# Reading a minibinder interface on a bacterial phosphatase domain protein

Our target was a bacterial tyrosine specific protein phosphatases domain-containing protein: MKRPLLLSLLLSLSSLMAISADRPAKWAVPMQLDGVPNLHMITGTLYRSAQPTGEGMKNLGKLGIKTVINLRAFHSDKDEIKGTDILNERLNVKTWHIEDEDVVKFLQIVRKKENGPFLVHCQHGADRTGVMSCMFRIIEEGWSKDDAIKEMTEGGYGFHPVWKNIIDYVNNADIAKIRKEVEKQSIQASNGGEN

Our starting design was a minibinder of 84 residues: MTEKQKQELINALIDFKAEMKERKEEIEEYEDEDLKEEQYEEYGKDIKSFKKYMKKAVKSWMIENGDYDEDEEEAWNNYIDLFV

This is the structural model for those sequences.
Amino acid sequence: MKRPLLLSLLLSLSSLMAISADRPAKWAVPMQLDGVPNLHMITGTLYRSAQPTGEGMKNLGKLGIKTVINLRAFHSDKDEIKGTDILNERLNVKTWHIEDEDVVKFLQIVRKKENGPFLVHCQHGADRTGVMSCMFRIIEEGWSKDDAIKEMTEGGYGFHPVWKNIIDYVNNADIAKIRKEVEKQSIQASNGGEN
Amino acid sequence: MTEKQKQELINALIDFKAEMKERKEEIEEYEDEDLKEEQYEEYGKDIKSFKKYMKKAVKSWMIENGDYDEDEEEAWNNYIDLFV
């Protein structure tokens, strides 16, 4: 009786330690939460995942998530988020065509700290979620493009190589221009308004 | 194209088709006929732009691999058009 319980605990700790040991400390931290596939903590206030289920949305609420950012252009979270107090933000992002406007809107949402912590997701949690996380690293945390792209493509999120356009977007992005556009709304958003 | 690239292409087509089906179901729930018409116009534009991207990806991979074949490109283009 006592050994099975202790062994189960040791196996859980070993699994978590093994994941951590192979991973750069700056990369988003893998997490396990029922109904929230591919969950990782980018920062203490920003998380990333694949599509949460309805159970997943409840569990995100228990985790303390206040806002879910849905990047899927063609799927509403309205059914999954029912019965929670979570704010539902939707950005219509097309995987094959990333625009500066998409990144600006995302960053403006996550800068409203009163609405955090945040979860950002798409279908798989890898491609659209990847580029937004990548641009967050560059613009908000000052990472190089190369380092942010490496996290996106090699961090175990399942980035799909067919989306070469995403890598090209990041490499060609004018960071100073995008940061300036994000800051325009931040100044105007002193009264908390976001479009 | 490598077998892995072919599978990546097919998976992207499957995912897009499933999302477009869900989108069509959402559009049909709108009561405002003008909004519904606007959404179907965007639906058509997104299909066109997605197909254009996928056809470009096929050609780019064939060139990168050094295995470009005009007849194979045309076959993939026809498949993309039929599938989506």

Let us first walk across the site, which was made mostly of target loops. Binder helix 1 ran past the target's F74 and reached its basic residues R72, K78, R90 and R128. Binder helix 2 lay against the target's K94, W96 and the stretch from V162 to N165.

Every structure here was computed, and every gain, loss or tie was an estimate rather than a measurement. Each step was compared with the best design so far, which we will call the parent.

## Step 1: D46->L

We began with D46->L in binder helix 2, and predicted affinity stayed about level. The aspartate had rested against the target's F74 and K94, forming a salt bridge with the lysine. Leucine kept both neighbours but could not pair with the charge. In this background the bridge seemed dispensable, or nonpolar contact made up for it. The starting design remained the parent.

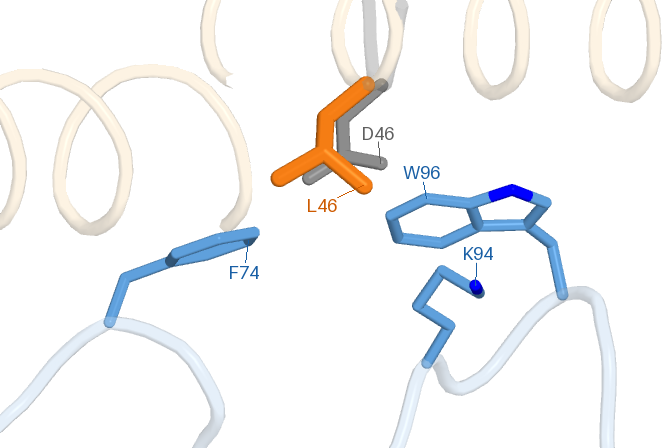
D46->L is shown with the old side chain in gray, the new one in orange, and the target's F74, K94 and W96 in blue. These views use one predicted model apiece and draw its polar contacts as dashes; the discussion ignores those that don't recur across predictions.

## Step 2: Y53->V

With Y53->V, also in helix 2, predicted affinity rose, and the variant became the parent. Valine kept the tyrosine's packing against the target's W96, W163 and N165, but gave up hydrogen bonds to N165 and to the backbone of V162, K164 and N165.

Elsewhere, binder A57 and W61 gained contact with the target's V162 and K164, respectively, while binder A12, E29 and S49 lost interactions. Perhaps the smaller residue let the helix settle differently, though the contacts offered no clear reason for a gain.

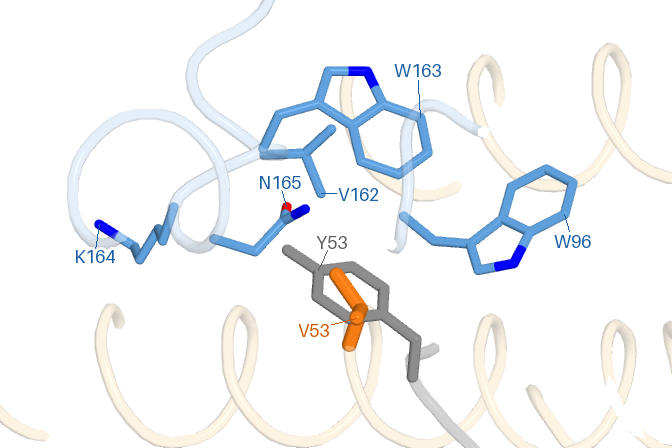
Y53->V is shown beside the target's W96 and V162 through N165.

## Step 3: E22->L and A57->Y

Next came E22->L with A57->Y, and computed binding went down sharply. In the parent, which we kept, E22 of helix 1 hydrogen-bonded to the target's H75, and A57 of helix 2 sat against the target's V162 and K164. The variant could not be placed reliably on the target. A lost hydrogen bond or a ring crowded into an alanine's space could have been responsible, and this pair could not tell us which.

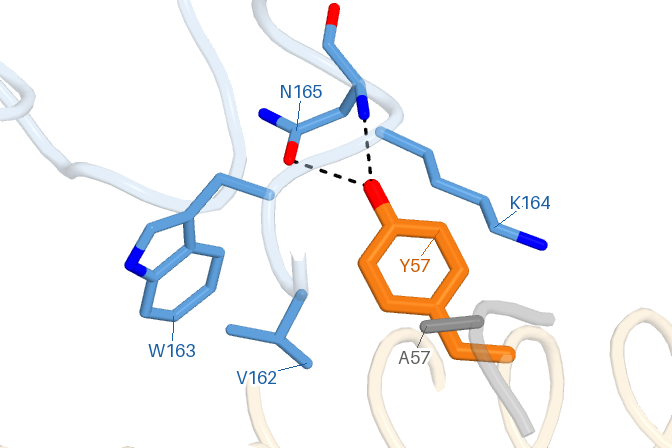
A57->Y appears with the target's V162, W163, K164 and N165.

## Step 4: W61->Q

The predicted effect of W61->Q was negative, so tryptophan stayed. From helix 2, its broad ring had covered the target's P161, V162 and K164, which glutamine only grazed. Binder E8 and M20 also lost their packing against the target's P161 and F74, respectively. A smaller, polar side chain was probably a poor cover for this largely nonpolar surface.

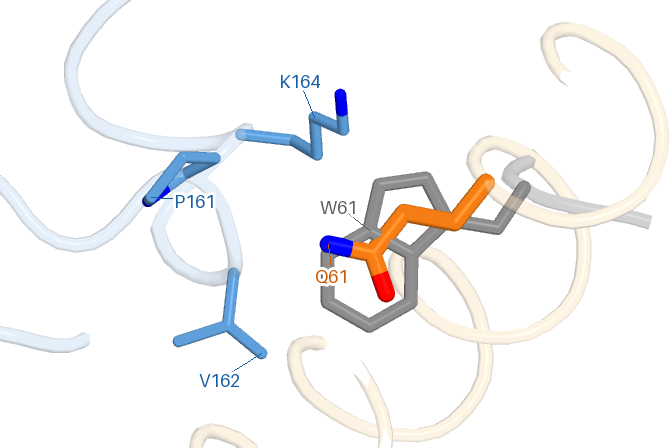
W61->Q is seen next to the target's P161, V162 and K164.

## Step 5: D46->L

D46->L came up again, now with valine at binder position 53, and predicted affinity fell steeply. The aspartate had contacted the target's K94 and W96 and formed a salt bridge with K94. With leucine, no trustworthy bound arrangement emerged, and the parent was kept. Recall that the same replacement was neutral in step 1. The valine design may have depended more on this salt bridge because it lacked the tyrosine's hydrogen bonds.

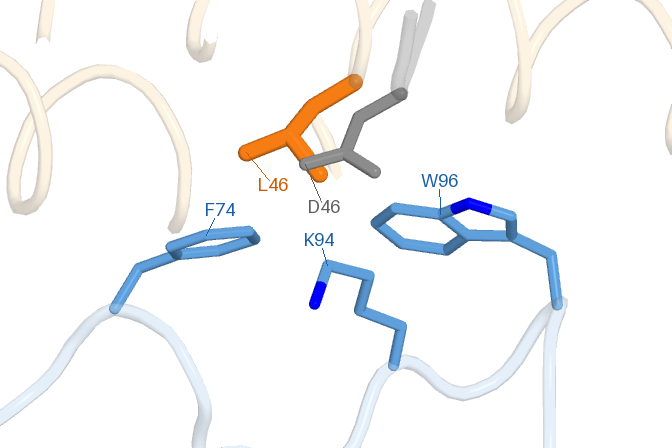
D46->L is drawn with the target's F74, K94 and W96.

## Step 6: A12->L

In helix 1, A12->L had a strongly negative predicted effect and was dropped. Alanine had only brushed the target's V162, so you might have expected room for something larger. Yet the leucine variant had no dependable placement on the target. Its branched side chain may have fitted badly there, but we had no reliable contacts to check that against.

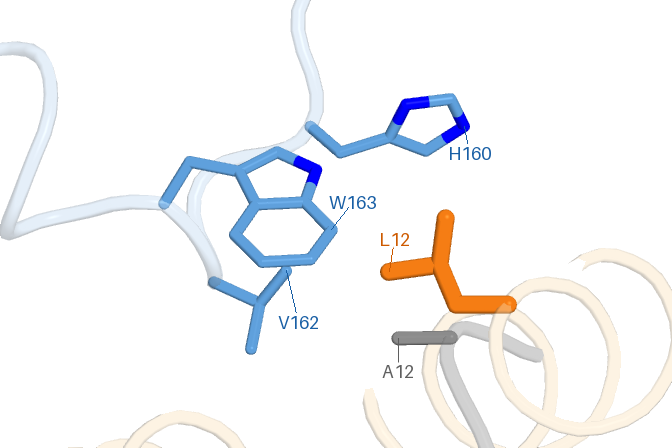
A12->L is shown near the target's H160, V162 and W163.

## Step 7: E8->P and E19->Q

When E8->P and E19->Q entered helix 1 together, computed binding went far down, and the parent stood. Binder E8 had leaned on the target's H160 and P161, while binder E19 had touched the target's F74 and paired with its R128. How the variant would sit was left uncertain. Proline tends to disrupt a helix and glutamine cannot form a salt bridge, so either replacement could have contributed.

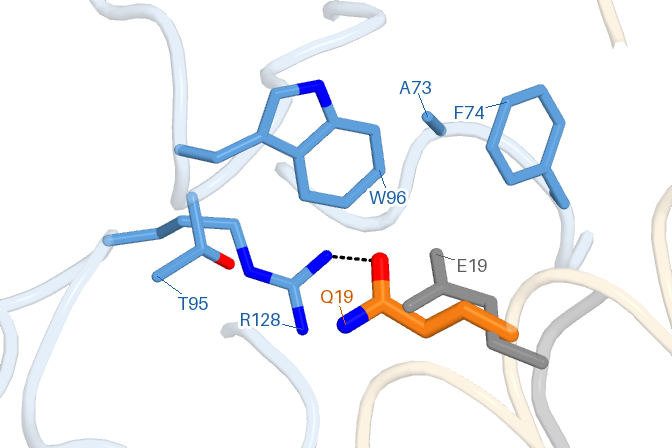
E19->Q appears among the target's A73, F74, T95, W96 and R128.

## Step 8: F50->M and S60->Y

Predicted affinity fell with F50->M and S60->Y, both in helix 2, and neither was kept. Phenylalanine had reached the target's W96 and W163, whereas methionine reached only W96. The new tyrosine touched the target's K164, as serine had, but binder W61 lost its contact with that lysine and binder E64 lost its salt bridge to it. The cost may have come from reduced aromatic packing, from displaced neighbours, or from both.

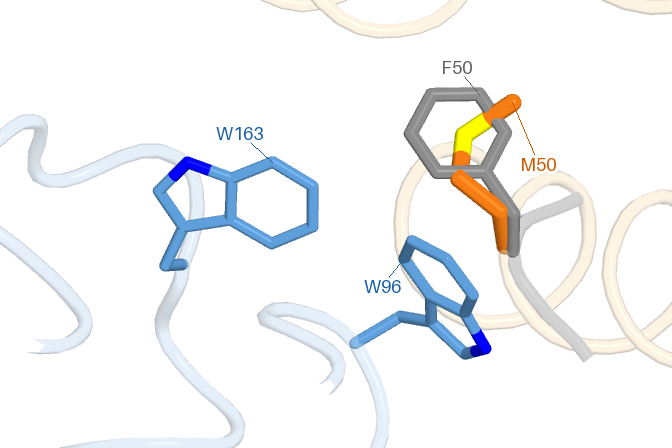
F50->M is pictured with the target's W96 and W163.

## Step 9: L82->G

Over in helix 3, L82->G sent computed binding up, giving us a new parent that carried V53 and G82. Neither leucine nor glycine made any lasting contact with the target. The replacement removed a nonpolar side chain near the end of the binder, so its effect may have been indirect. The interface contacts did not explain it.

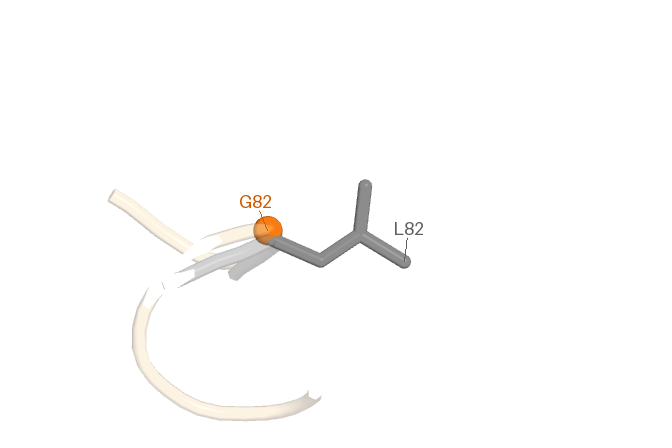
L82->G is shown with no target residue near enough to be drawn.

## Step 10: A12->Q and E64->K

For A12->Q with E64->K, the predicted effect was negative, and the parent was retained. Where alanine had scarcely reached the target's V162 and W163, glutamine packed against both and hydrogen-bonded to the target's H160 and W163. In helix 2, however, the charge reversal removed the salt bridge to the target's K164, and binder S60 and W61 lost touch with that lysine too. Those losses may have outweighed the new bonds, although glutamine could have carried a cost of its own.

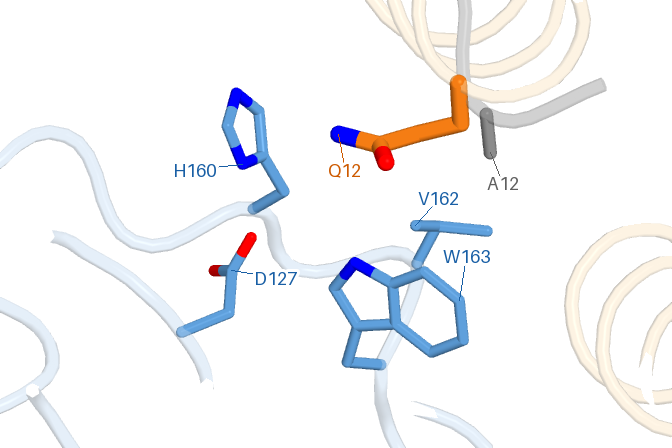
A12->Q is drawn beside the target's D127, H160, V162 and W163.

## Step 11: R23->Q

R23->Q in helix 1 left computed binding about where it was, and the parent did not change. Arginine had lain against the target's F74, with its positive charge close to the target's K94. Glutamine preserved the packing and removed that like-charge encounter. Apparently the repulsion cost little, and either side chain could serve beside the ring.

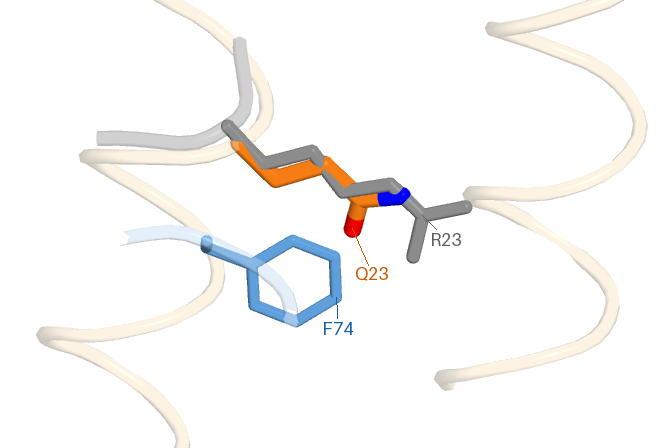
R23->Q is seen with the target's F74.

## Step 12: V53->Y

V53->Y put the original residue back, and the predicted effect was roughly neutral, so the parent kept valine. Tyrosine packed against the same target residues, W96, W163 and N165, and recovered its hydrogen bonds to N165 and the nearby backbone. Binder A12, D15 and E19 gained interactions, while binder D46 and F50 lost contact with the target's W96 and W163, respectively.

Notice that valine had been preferred in step 2, when L82 was present. The choice seemed to depend on background, and added hydrogen bonds did not guarantee a gain.

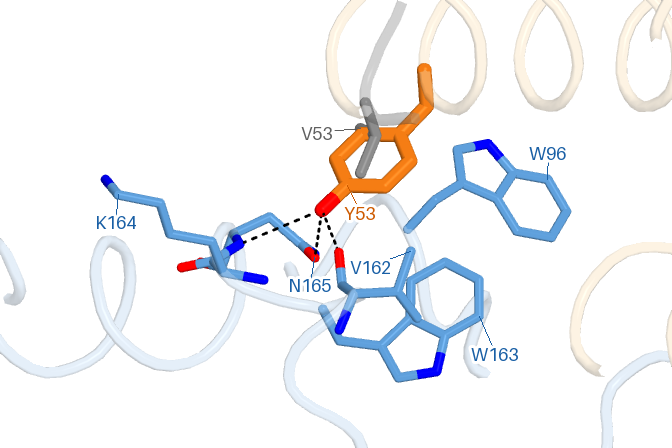
V53->Y is shown against the target's W96 and V162 through N165.

## Step 13: E19->M

Predicted affinity hardly moved with E19->M in helix 1, and glutamate was retained. Methionine gave up the salt bridge to the target's R128, kept contact with its F74 and reached its W96. Meanwhile, binder M20 lost contact with F74. This looked like an even trade of charge pairing for nonpolar packing.

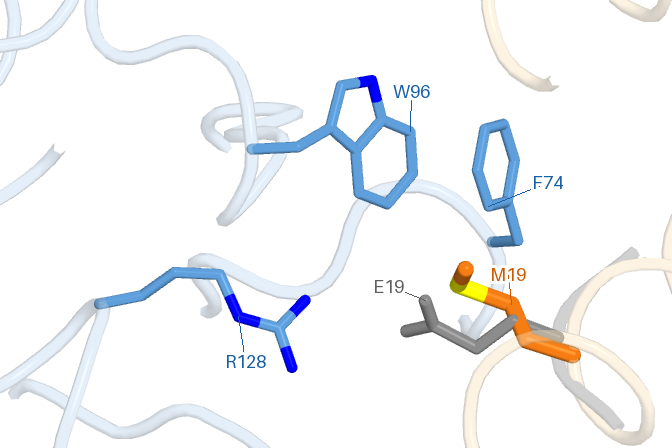
E19->M appears with the target's F74, W96 and R128.

## Step 14: L9->I and V53->Y

With L9->I and V53->Y together, predicted affinity rose, and both passed into the new parent. In helix 1, leucine had made no persistent target contact, and isoleucine just skimmed the target's V162. Tyrosine kept valine's packing and added hydrogen bonds to the target's N165 and the backbone of V162 and K164. The shifts elsewhere matched those in step 12.

Because tyrosine alone had been neutral on this same parent, the comparison pointed to isoleucine, at least alongside Y53. Its faint contact explained little, though it may have adjusted the binder's own packing.

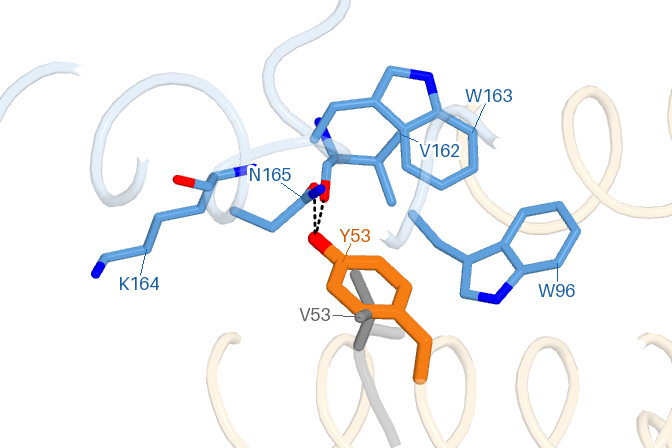
V53->Y is pictured beside the target's W96, V162, W163, K164 and N165.

## Step 15: F50->Y

F50->Y in helix 2 made no clear difference to computed binding and was not carried forward. Tyrosine maintained phenylalanine's contact with the target's W96 and also reached its W163. Binder A12 lost contact with W163, while binder E8 gained packing against the target's V162. The position appeared to accept either aromatic ring, with no evident benefit from the hydroxyl.

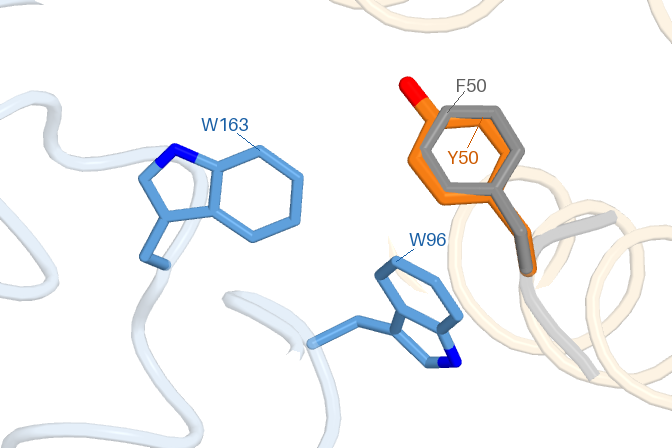
F50->Y is drawn next to the target's W96 and W163.

## Step 16: E8->M and D46->W

After E8->M and D46->W, computed binding went down, and the parent held its place. Methionine still touched the target's P161 but lost glutamate's hydrogen bond to the backbone of V162. Tryptophan kept aspartate's neighbours, the target's F74 and K94, and spread onto A73, N92 and W96, at the expense of the K94 salt bridge. Wider contact apparently failed to repay the lost polar interactions, although we could not assign the decline to either replacement alone.

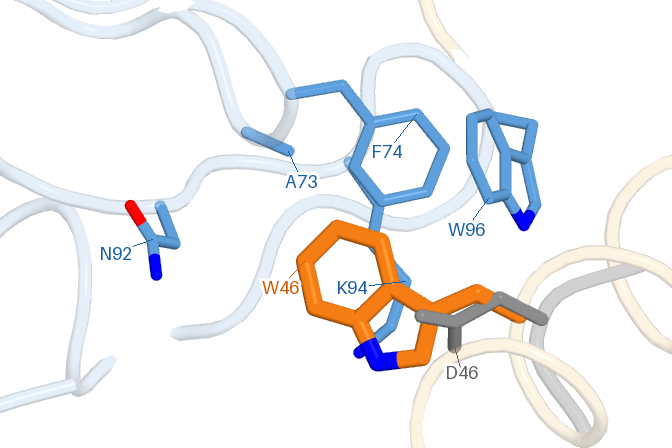
D46->W is shown among the target's A73, F74, N92, K94 and W96.

## What this target wanted from a binder

The best design overall came from step 14: MTEKQKQEIINALIDFKAEMKERKEEIEEYEDEDLKEEQYEEYGKDIKSFKKYMKKAVKSWMIENGDYDEDEEEAWNNYIDGFV

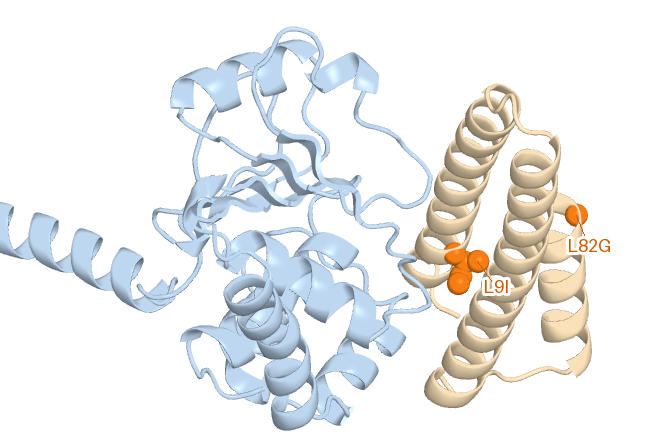
The whole final complex is shown with the target in pale blue, the binder in pale orange, and side chains that differ from the start as orange spheres.

Its predicted affinity was far above that of the start, yet it differed only by L9->I and L82->G, at positions with little or no target contact.

So what should you take away? The predictions favored an aromatic and nonpolar centre, with binder F16, F50 and Y53 on the target's W96, binder A12, Y53 and M54 on its W163, and binder W61 over its P161 and V162. Position 50 accepted phenylalanine or tyrosine, and position 53 took valine or tyrosine depending on background.

Around that centre, the favored design set acids against the target's basic residues: binder E19 with R72 and R128, E26 with R90, E29 with K78, and D46 with K94. Binder E8, D15, E22 and S49 supplied hydrogen bonds. Most of these were never varied alone, and position 19 tolerated methionine.

The predictions argued against glutamine at binder position 61 and, in the V53 background, against leucine at 12 or 46. Paired replacements also suggested caution with proline in helix 1, bulky rings at 57 or 60, and a positive charge facing the target's K164. Above all, they favored keeping the target's exposed rings covered while preserving the polar partners around them.